The starting design is an antibody Fv that sits against a mostly helical face of the divalent cation tolerance protein from Rhodobacterales. Every structure here is a computer model, and every effect on binding is predicted from those models, not measured.

Target: MPFLAFLVNCPDAAIADKIADTLIARRLVAVATRNPPTQSTFHWKGEVKHAQQHPLVLKTRPELRDLVEAEIARMHPYEVPPITRVTMEGSVEYLSWIANETSGGEQ

Starting design: VH: QITLKESGPTLVKPTQTLTLTCSFSGFSLSDSDVGVGWIRQPPGKALEWLALINSRKPDAHTTSLKTRLTISKDTSKNQVVLTMTNMDPVDTATYYCARLLTTVTTGDYYFDIWGQGTTVTVSS VL: ELVLTQPPSVSAAPGQKVTISCSGSSSYFGYYFVSWYQQLPGTAPKLLIYDNNKRPSGIPDRFSGSKSGTSATLGITGLQTGDEADYYCGTDELGTDKYVFGGGTELTVL

This is the structural model for those sequences.
């Protein structure tokens, strides 16, 4: 099963940091990368809206897919959190590192 | 000084609705990392979590009692109210409210300060 | 739904060490943080340990917590007769806002 990257847009830096810190501390993800703030344009209730967002990239093993998504949704303030999940390939060494850091202390 | 105190009736008849109030001081529910939970303990039995509420997300309830429980807050009065419908003698217990904290860096929930509890007897 | 299992009772003599285990029914239990609560007879519970192994202010260091991928453990050294109580583990269920307590362990100091 392929390893995963979660792409999560957060409404502010504090939410992005809370999600990142929680998932790292619990070993649910191996790395949390904050990207620079960005602008999003989207449809909402019949209007086109503009908002600044704080992107967060989270990488983990395939076995934790559903748990990581549920934890992000629990912490994210939106009713429908903007969570995108992509499969990724990587070097054997890098993927092994992700697996090791997300073991939960043992198998 | 952080304190919580439970108040409400100590005797309730079967089928009636129980309303308990948690009055607290020394903290505010406007803090996103702070909440209040309700826990009960039947005589001689284990702790059972019932519900919790905080400033960010709607309430949560134990699954077995979800349809019978309502939790609400009044931030200006420093109060949290638990309502439990259709009371039965098996609901006889000591009811506690407790402050819920969330560790910022881990997201861990725990109850750090507890009220003294109020004993509710359900009997005809 | 998550279930936390504790031994019903443990006992030891004054001055000895005792451990109380807490195992979770989830295969993901290794990712959980566990808290421990003490309930002296006739009193409200009191927080002893949070975040697996941290003590609140005022809790003596003879109380300790640890966590593995399969269980959490409360350790008590230098047992005193005043330690006779019920001990509960607790945790939030990952992916939800729900909380769970263990069934409790009665500690007797003989």
């Amino acid at each position: 099963m392929p390893f995963l990257a979660f792409l999560v847009n957060c409404p502010d830096a504090a939410i992005a940091d809370k999600i990142a810190d929680t998932l790292i501390a619990r070993r649910l993800v191996a790395v949390a990368t904050r990207n620079p703030p960005t602008q999003s344009t989207f449809h909402w209730k019949g209007e086109v809206k503009h908002a600044q967002q704080h992107p967060l990239v989270l990488k983990t093993r395939p076995e934790l897919r559903d748990l990581v998504e549920a934890e992000i949704a629990r912490m994210h303030p939106y009713e429908v959190p903007p969570i995108t999940r992509v499969t990724m390939e990587g070097s054997v060494e890098y993927l092994s590192w992700i697996a090791n850091e997300t073991s939960g202390g043992e198998q | 000084q952080i304190t919580l105190k439970e108040s409400g009736p100590t005797l309730v008849k079967p089928t009636q609705t129980l309303t308990l109030t948690c009055s607290f001081s020394g903290f505010s529910l406007s803090d996103s990392d702070v909440g209040v939970g309700w826990i009960r303990q039947p005589p001689g039995k284990a702790l059972e979590w019932l519900a919790l509420i905080n400033s960010r997300k709607p309430d949560a309830h134990t699954t077995s009692l979800k349809t019978r429980l309502t939790i609400s807050k009044d931030t200006s009065k420093n109060q949290v109210v638990l309502t439990m419908t259709n009371m039965d003698p098996v609901d006889t217990a000591t009811y506690y409210c407790a402050r819920l904290l969330t560790t910022v860096t881990t997201g861990d929930y725990y109850f750090d300060i507890w009220g003294q509890g109020t004993t509710v007897t359900v009997s005809s | 739904e998550l279930v936390l299992t504790q031994p019903p009772s443990v006992s030891a003599a004054p001055g000895q060490k005792v451990t109380i285990s807490c195992s979770g029914s989830s295969s993901y239990f290794g990712y959980y943080f566990v808290s421990w609560y003490q309930q002296l007879p006739g009193t409200a519970p009191k927080l002893l340990i949070y975040d697996n192994n941290k003590r609140p202010s005022g809790i003596p260091d003879r109380f300790s917590g640890s966590k593995s991928g399969t269980s959490a453990t409360l350790g008590i050294t230098g047992l005193q007769t005043g330690d006779e109580a019920d001990y509960y583990c607790g945790t939030d269920e990952l992916g939800t806002d729900k909380y769970v307590f263990g069934g409790g362990t009665e500690l007797t100091v003989l």

Numbering runs sequentially along each chain. Binder residues are labelled heavy or light, and unlabelled ones belong to the target.

The light chain makes most of the contacts. Light Y28, light Y31 and light L94 cover a hydrophobic patch formed by the target's L28, L64 and L67, while light F33 rests on A25 and R26. Light D92 forms salt bridges with R26 and R74, and light D97 also pairs with R74. Heavy D33 adds a salt bridge to K18. This design is our first baseline.

Trial 1 combines light Y31F and light G95A. The tyrosine lies against R27, L28, L64, S103 and G104 and hydrogen-bonds to R26 and T102, while the glycine's backbone bonds to E71. Relative to the baseline, the pair is predicted to be detrimental to binding. The variant has no reliable modelled pose, and neither mutation can be singled out.

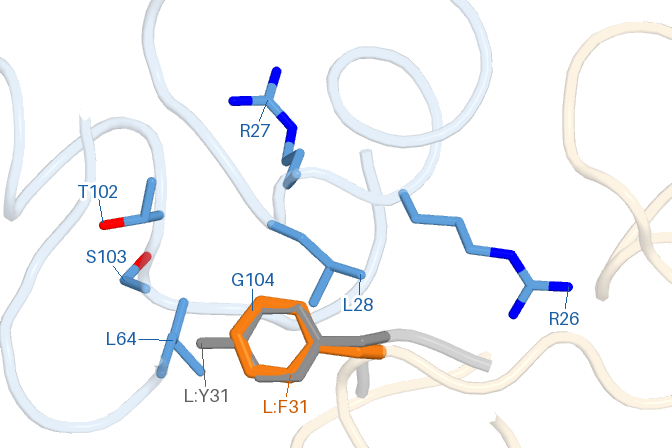
Light Y31F beside target R26, R27, L28, L64 and T102, with the old side chain gray, the new one orange and target residues blue. Dashes in these pictures mark polar contacts in a single prediction; the description keeps to bonds found in a majority of the models.

Trial 2 pairs light Y31R, at that same tyrosine, with heavy T106V, whose threonine touches A25 and makes a backbone hydrogen bond to R26. Of the two designs, the better predicted binder is the baseline, by far. The new contacts are uncertain, but an arginine may be repelled by R26 and R27.

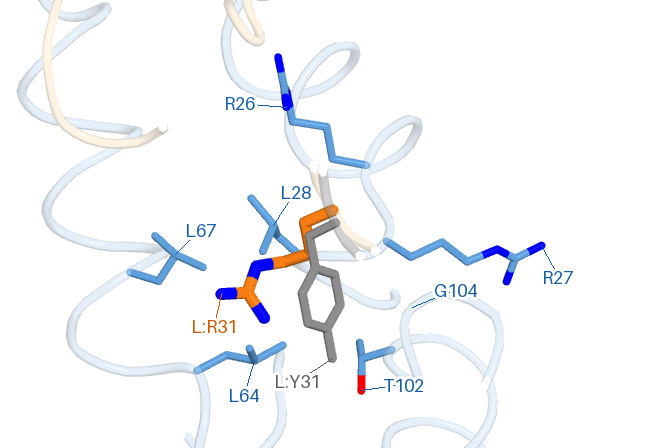
Light Y31R, laid onto the baseline's pose, near target R26, R27, L28 and L64.

Trial 3 makes light G95S alone, adding a side chain where the backbone bonds to E71. The variant is expected to bind far worse than the baseline. It cannot be placed with confidence, but this turn of CDR-L3 may need glycine's small size or unusual backbone freedom.

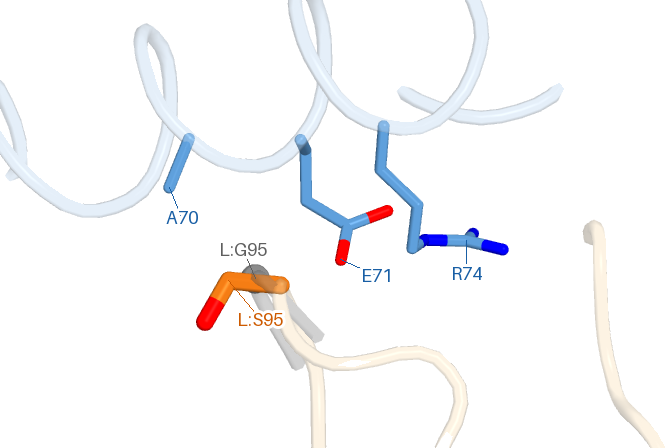
Light G95S beside target A70, E71 and R74.

Trial 4, light Y31T, replaces the ring lying across R27, L28 and L64 with a short, branched side chain. This is predicted to harm binding relative to the baseline. No dependable pose emerges, though threonine is plausibly too short to cover that surface.

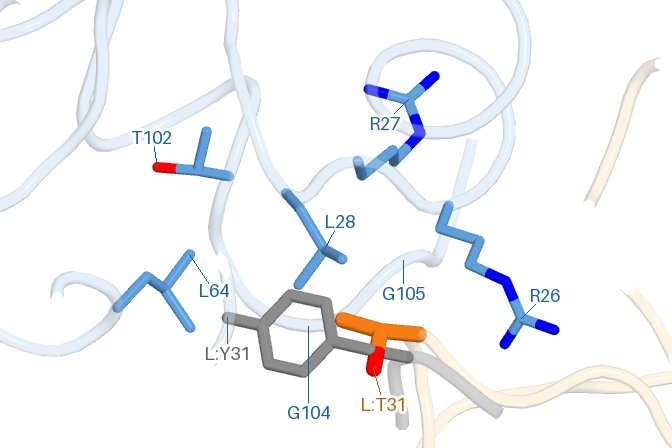
Light Y31T beside target R26, R27, L28 and L64.

Trial 5, heavy Y109F, removes the hydroxyl from a tyrosine that hydrogen-bonds to R74. Between variant and baseline, neither is clearly the better predicted binder. The phenylalanine only grazes R74, which suggests the hydrogen bond is worth little.

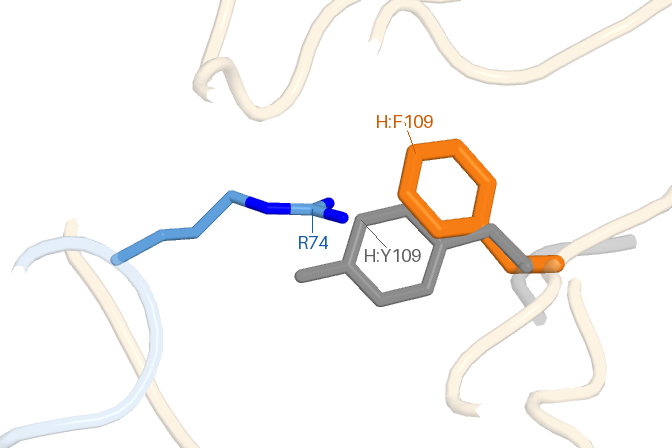
Heavy Y109F beside target R74.

Trial 6 joins light Y28N to light Y31R. Both tyrosines touch L64, and light Y28 also meets L67 and bonds to the backbone of E63. The variant is predicted to bind far worse than the baseline. Its placement is unresolved, but trading both rings for strongly polar side chains probably leaves the leucine patch poorly covered.

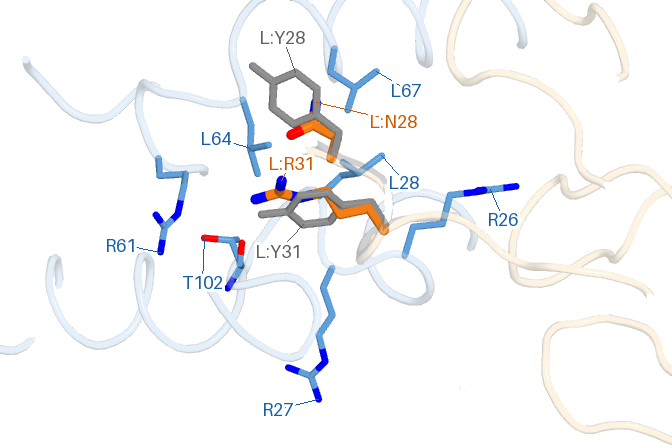
Light Y28N and light Y31R, laid onto the baseline's pose, near target R26, R27, L64 and L67.

Trial 7 makes heavy V104A and light L94N. The valine only brushes K18 and T22, whereas the leucine presses on R26 and L67. Together the mutations are computed to be strongly detrimental to binding. There is no trustworthy pose to inspect. Losing the leucine's hydrophobic contact is a plausible cause, although the valine may contribute.

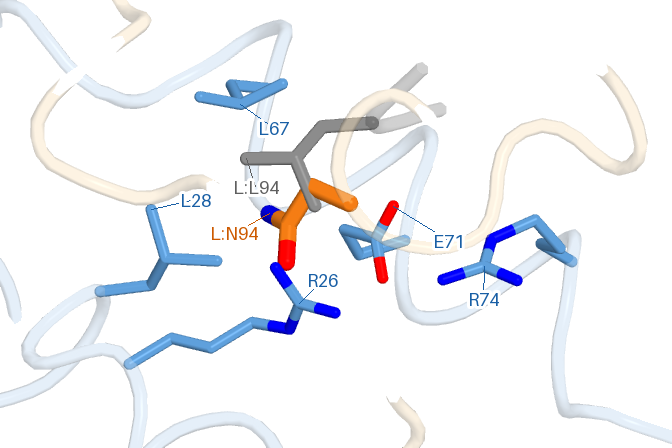
Light L94N, laid onto the baseline's pose, near target R26, L28 and L67.

Trial 8, light F33L, swaps the ring on A25 and R26 for a smaller hydrophobic group. Here the baseline is the better predicted binder. Leucine keeps the R26 contact but loses A25. The salt bridges from heavy D33 to K18 and light D92 to R74 also go, as does light Y31's bond to R26, so the ring may steady the wider interface.

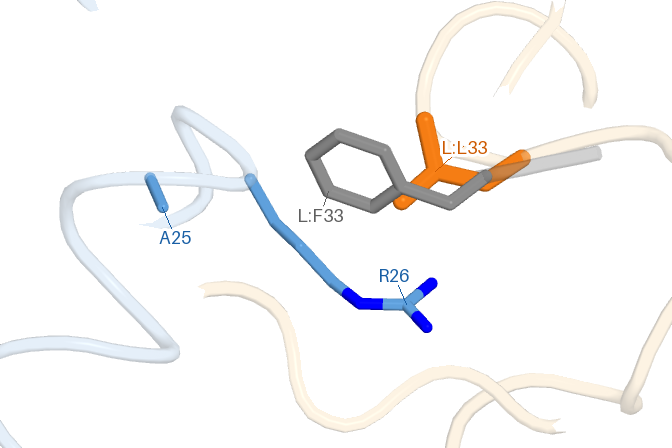
Light F33L beside target A25 and R26.

Trial 9, light Y31H, puts a smaller ring where tyrosine spans R27, L28 and L64 and reaches T102. The variant is expected to bind better than the baseline, and replaces it. Histidine gives up T102 and S103 but keeps the other contacts and adds hydrogen bonds to the backbones of R26 and R27. Heavy G107 also gains a backbone bond to R26. A compact ring with polar nitrogens seems suited to both packing and bonding here.

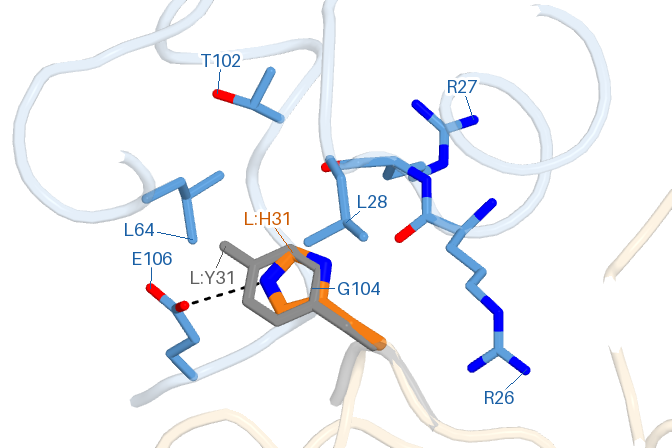
Light Y31H beside target R26, R27, L28, L64 and G104.

Trial 10 adds light Y28A and light Y32F. The first tyrosine covers L64 and L67, and the second hardly reaches R26. Relative to the new baseline, the pair is predicted to be very damaging to binding. The pose is uncertain, but stripping a ring from the leucines looks the likelier cause.

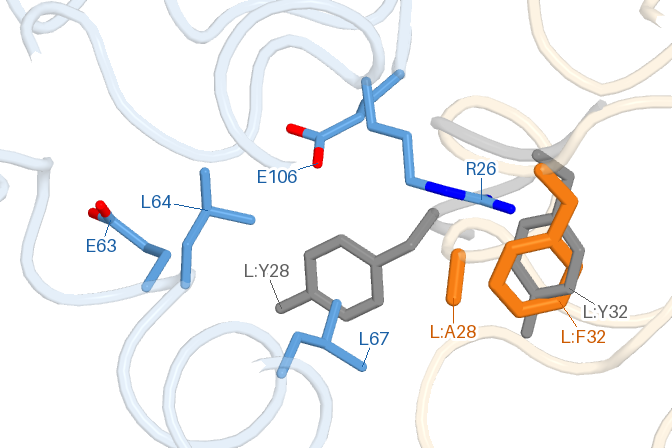
Light Y28A and light Y32F, laid onto the baseline's pose, near target R26, E63, L64 and L67.

Trial 11 combines heavy N54Q, at a position with no consistent target contact, and light D92N, which neutralizes the aspartate paired with R26 and R74. The better predicted binder is the variant, so both mutations enter the baseline. The glutamine still makes no lasting contact, the new asparagine only skims R26, and heavy K57 now sits near the like-charged R74. These contacts do not explain the gain, and neither mutation can claim it alone.

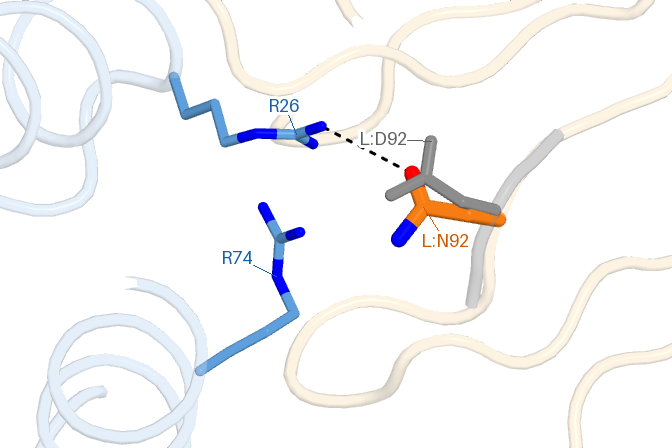
Light D92N beside target R26 and R74.

Trial 12, heavy Y109I, replaces the tyrosine bonded to R74 with a branched aliphatic residue. It is predicted to bind better than the baseline and is carried forward. Isoleucine scarcely meets R74, but its CDR-H3 neighbours engage: heavy V104 settles against K18, heavy T105 against D21, and heavy G107 makes a backbone bond to T22. Since phenylalanine was neutral earlier, the benefit may come from removing the ring and letting the loop approach the helix.

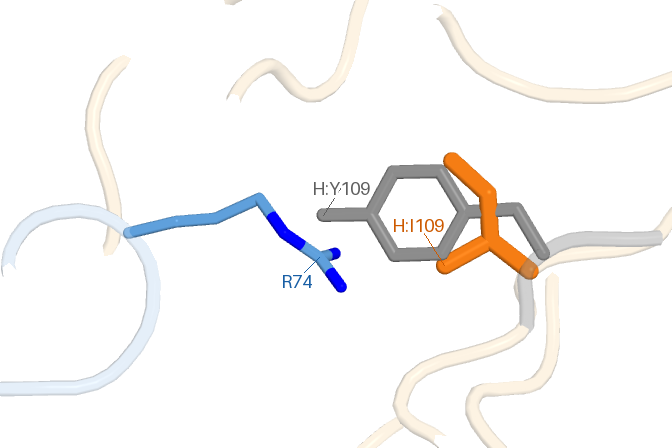
Heavy Y109I beside target R74.

Trial 13, light F33Q, puts a flexible amide in place of the ring on A25 and R26. Relative to the baseline, it is computed to be highly detrimental to binding. Glutamine makes only glancing contact with R26. Heavy D108 gains a salt bridge to R26, among other shifts, but heavy D33 and heavy V104 both lose K18. As with leucine, the absence of the ring appears to unsettle distant contacts.

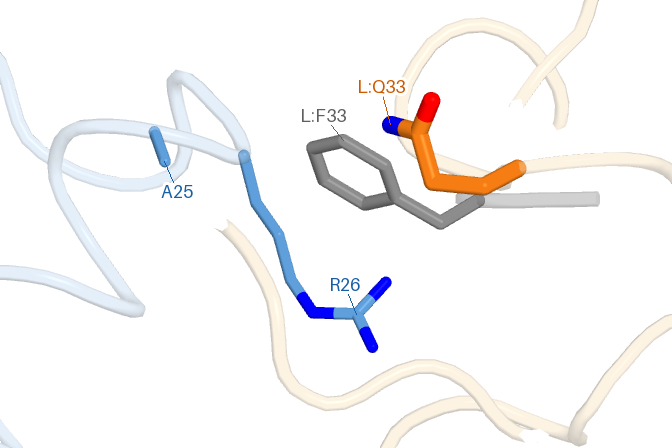
Light F33Q beside target A25 and R26.

Trial 14, light H31Y, restores tyrosine where histidine bonds to the backbones of R26 and R27. The baseline is the better predicted binder by a wide margin. Tyrosine packs more broadly and bonds to the T102 and G104 backbones instead. Heavy T106 and heavy D108 gain contacts, but heavy V104 loses K18 and T22. Histidine's particular hydrogen bonds seem to matter more than the extra coverage.

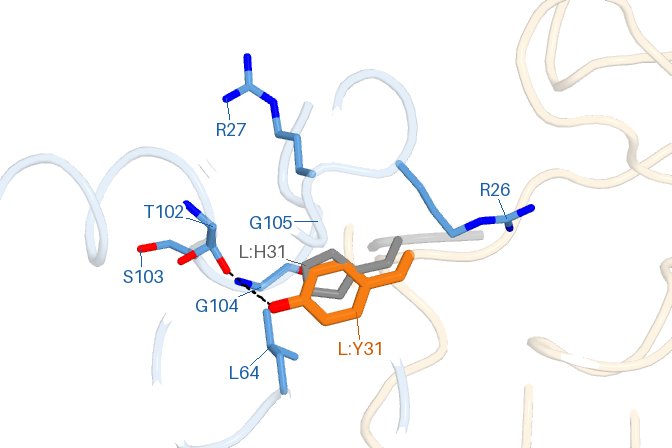
Light H31Y beside target R26, R27, L64, T102 and G104.

The best design overall is the one from trial 12, carrying heavy N54Q, heavy Y109I, light Y31H and light D92N. It is predicted to bind far better than the start, with a confidently modelled interface.

Final design: VH: QITLKESGPTLVKPTQTLTLTCSFSGFSLSDSDVGVGWIRQPPGKALEWLALIQSRKPDAHTTSLKTRLTISKDTSKNQVVLTMTNMDPVDTATYYCARLLTTVTTGDIYFDIWGQGTTVTVSS VL: ELVLTQPPSVSAAPGQKVTISCSGSSSYFGHYFVSWYQQLPGTAPKLLIYDNNKRPSGIPDRFSGSKSGTSATLGITGLQTGDEADYYCGTNELGTDKYVFGGGTELTVL

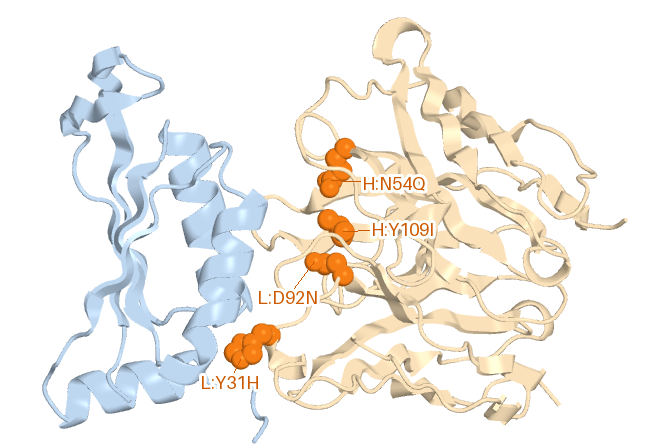
The final complex, with the target pale blue, the binder pale orange and the mutated side chains as orange spheres.

For this target, the predictions favor a binder that grips the stretch from A25 to L28 and covers L64 and L67. That means histidine at light 31 to bond with the target's backbone, phenylalanine at light 33, and glycine at light 95 next to E71. Paired mutations suggest also keeping a ring at light 28 and leucine at light 94. Isoleucine is preferred at heavy 109, with CDR-H3 lying along K18, D21 and T22. Salt bridges from heavy D33 to K18 and light D97 to R74 remain, but light 92 can be neutral, at least alongside heavy Q54. The predictions disfavor replacing the light 33 ring with leucine or glutamine, adding a side chain at light 95, using threonine, tyrosine or probably arginine at light 31, and leaving the leucine patch to small or strongly polar side chains.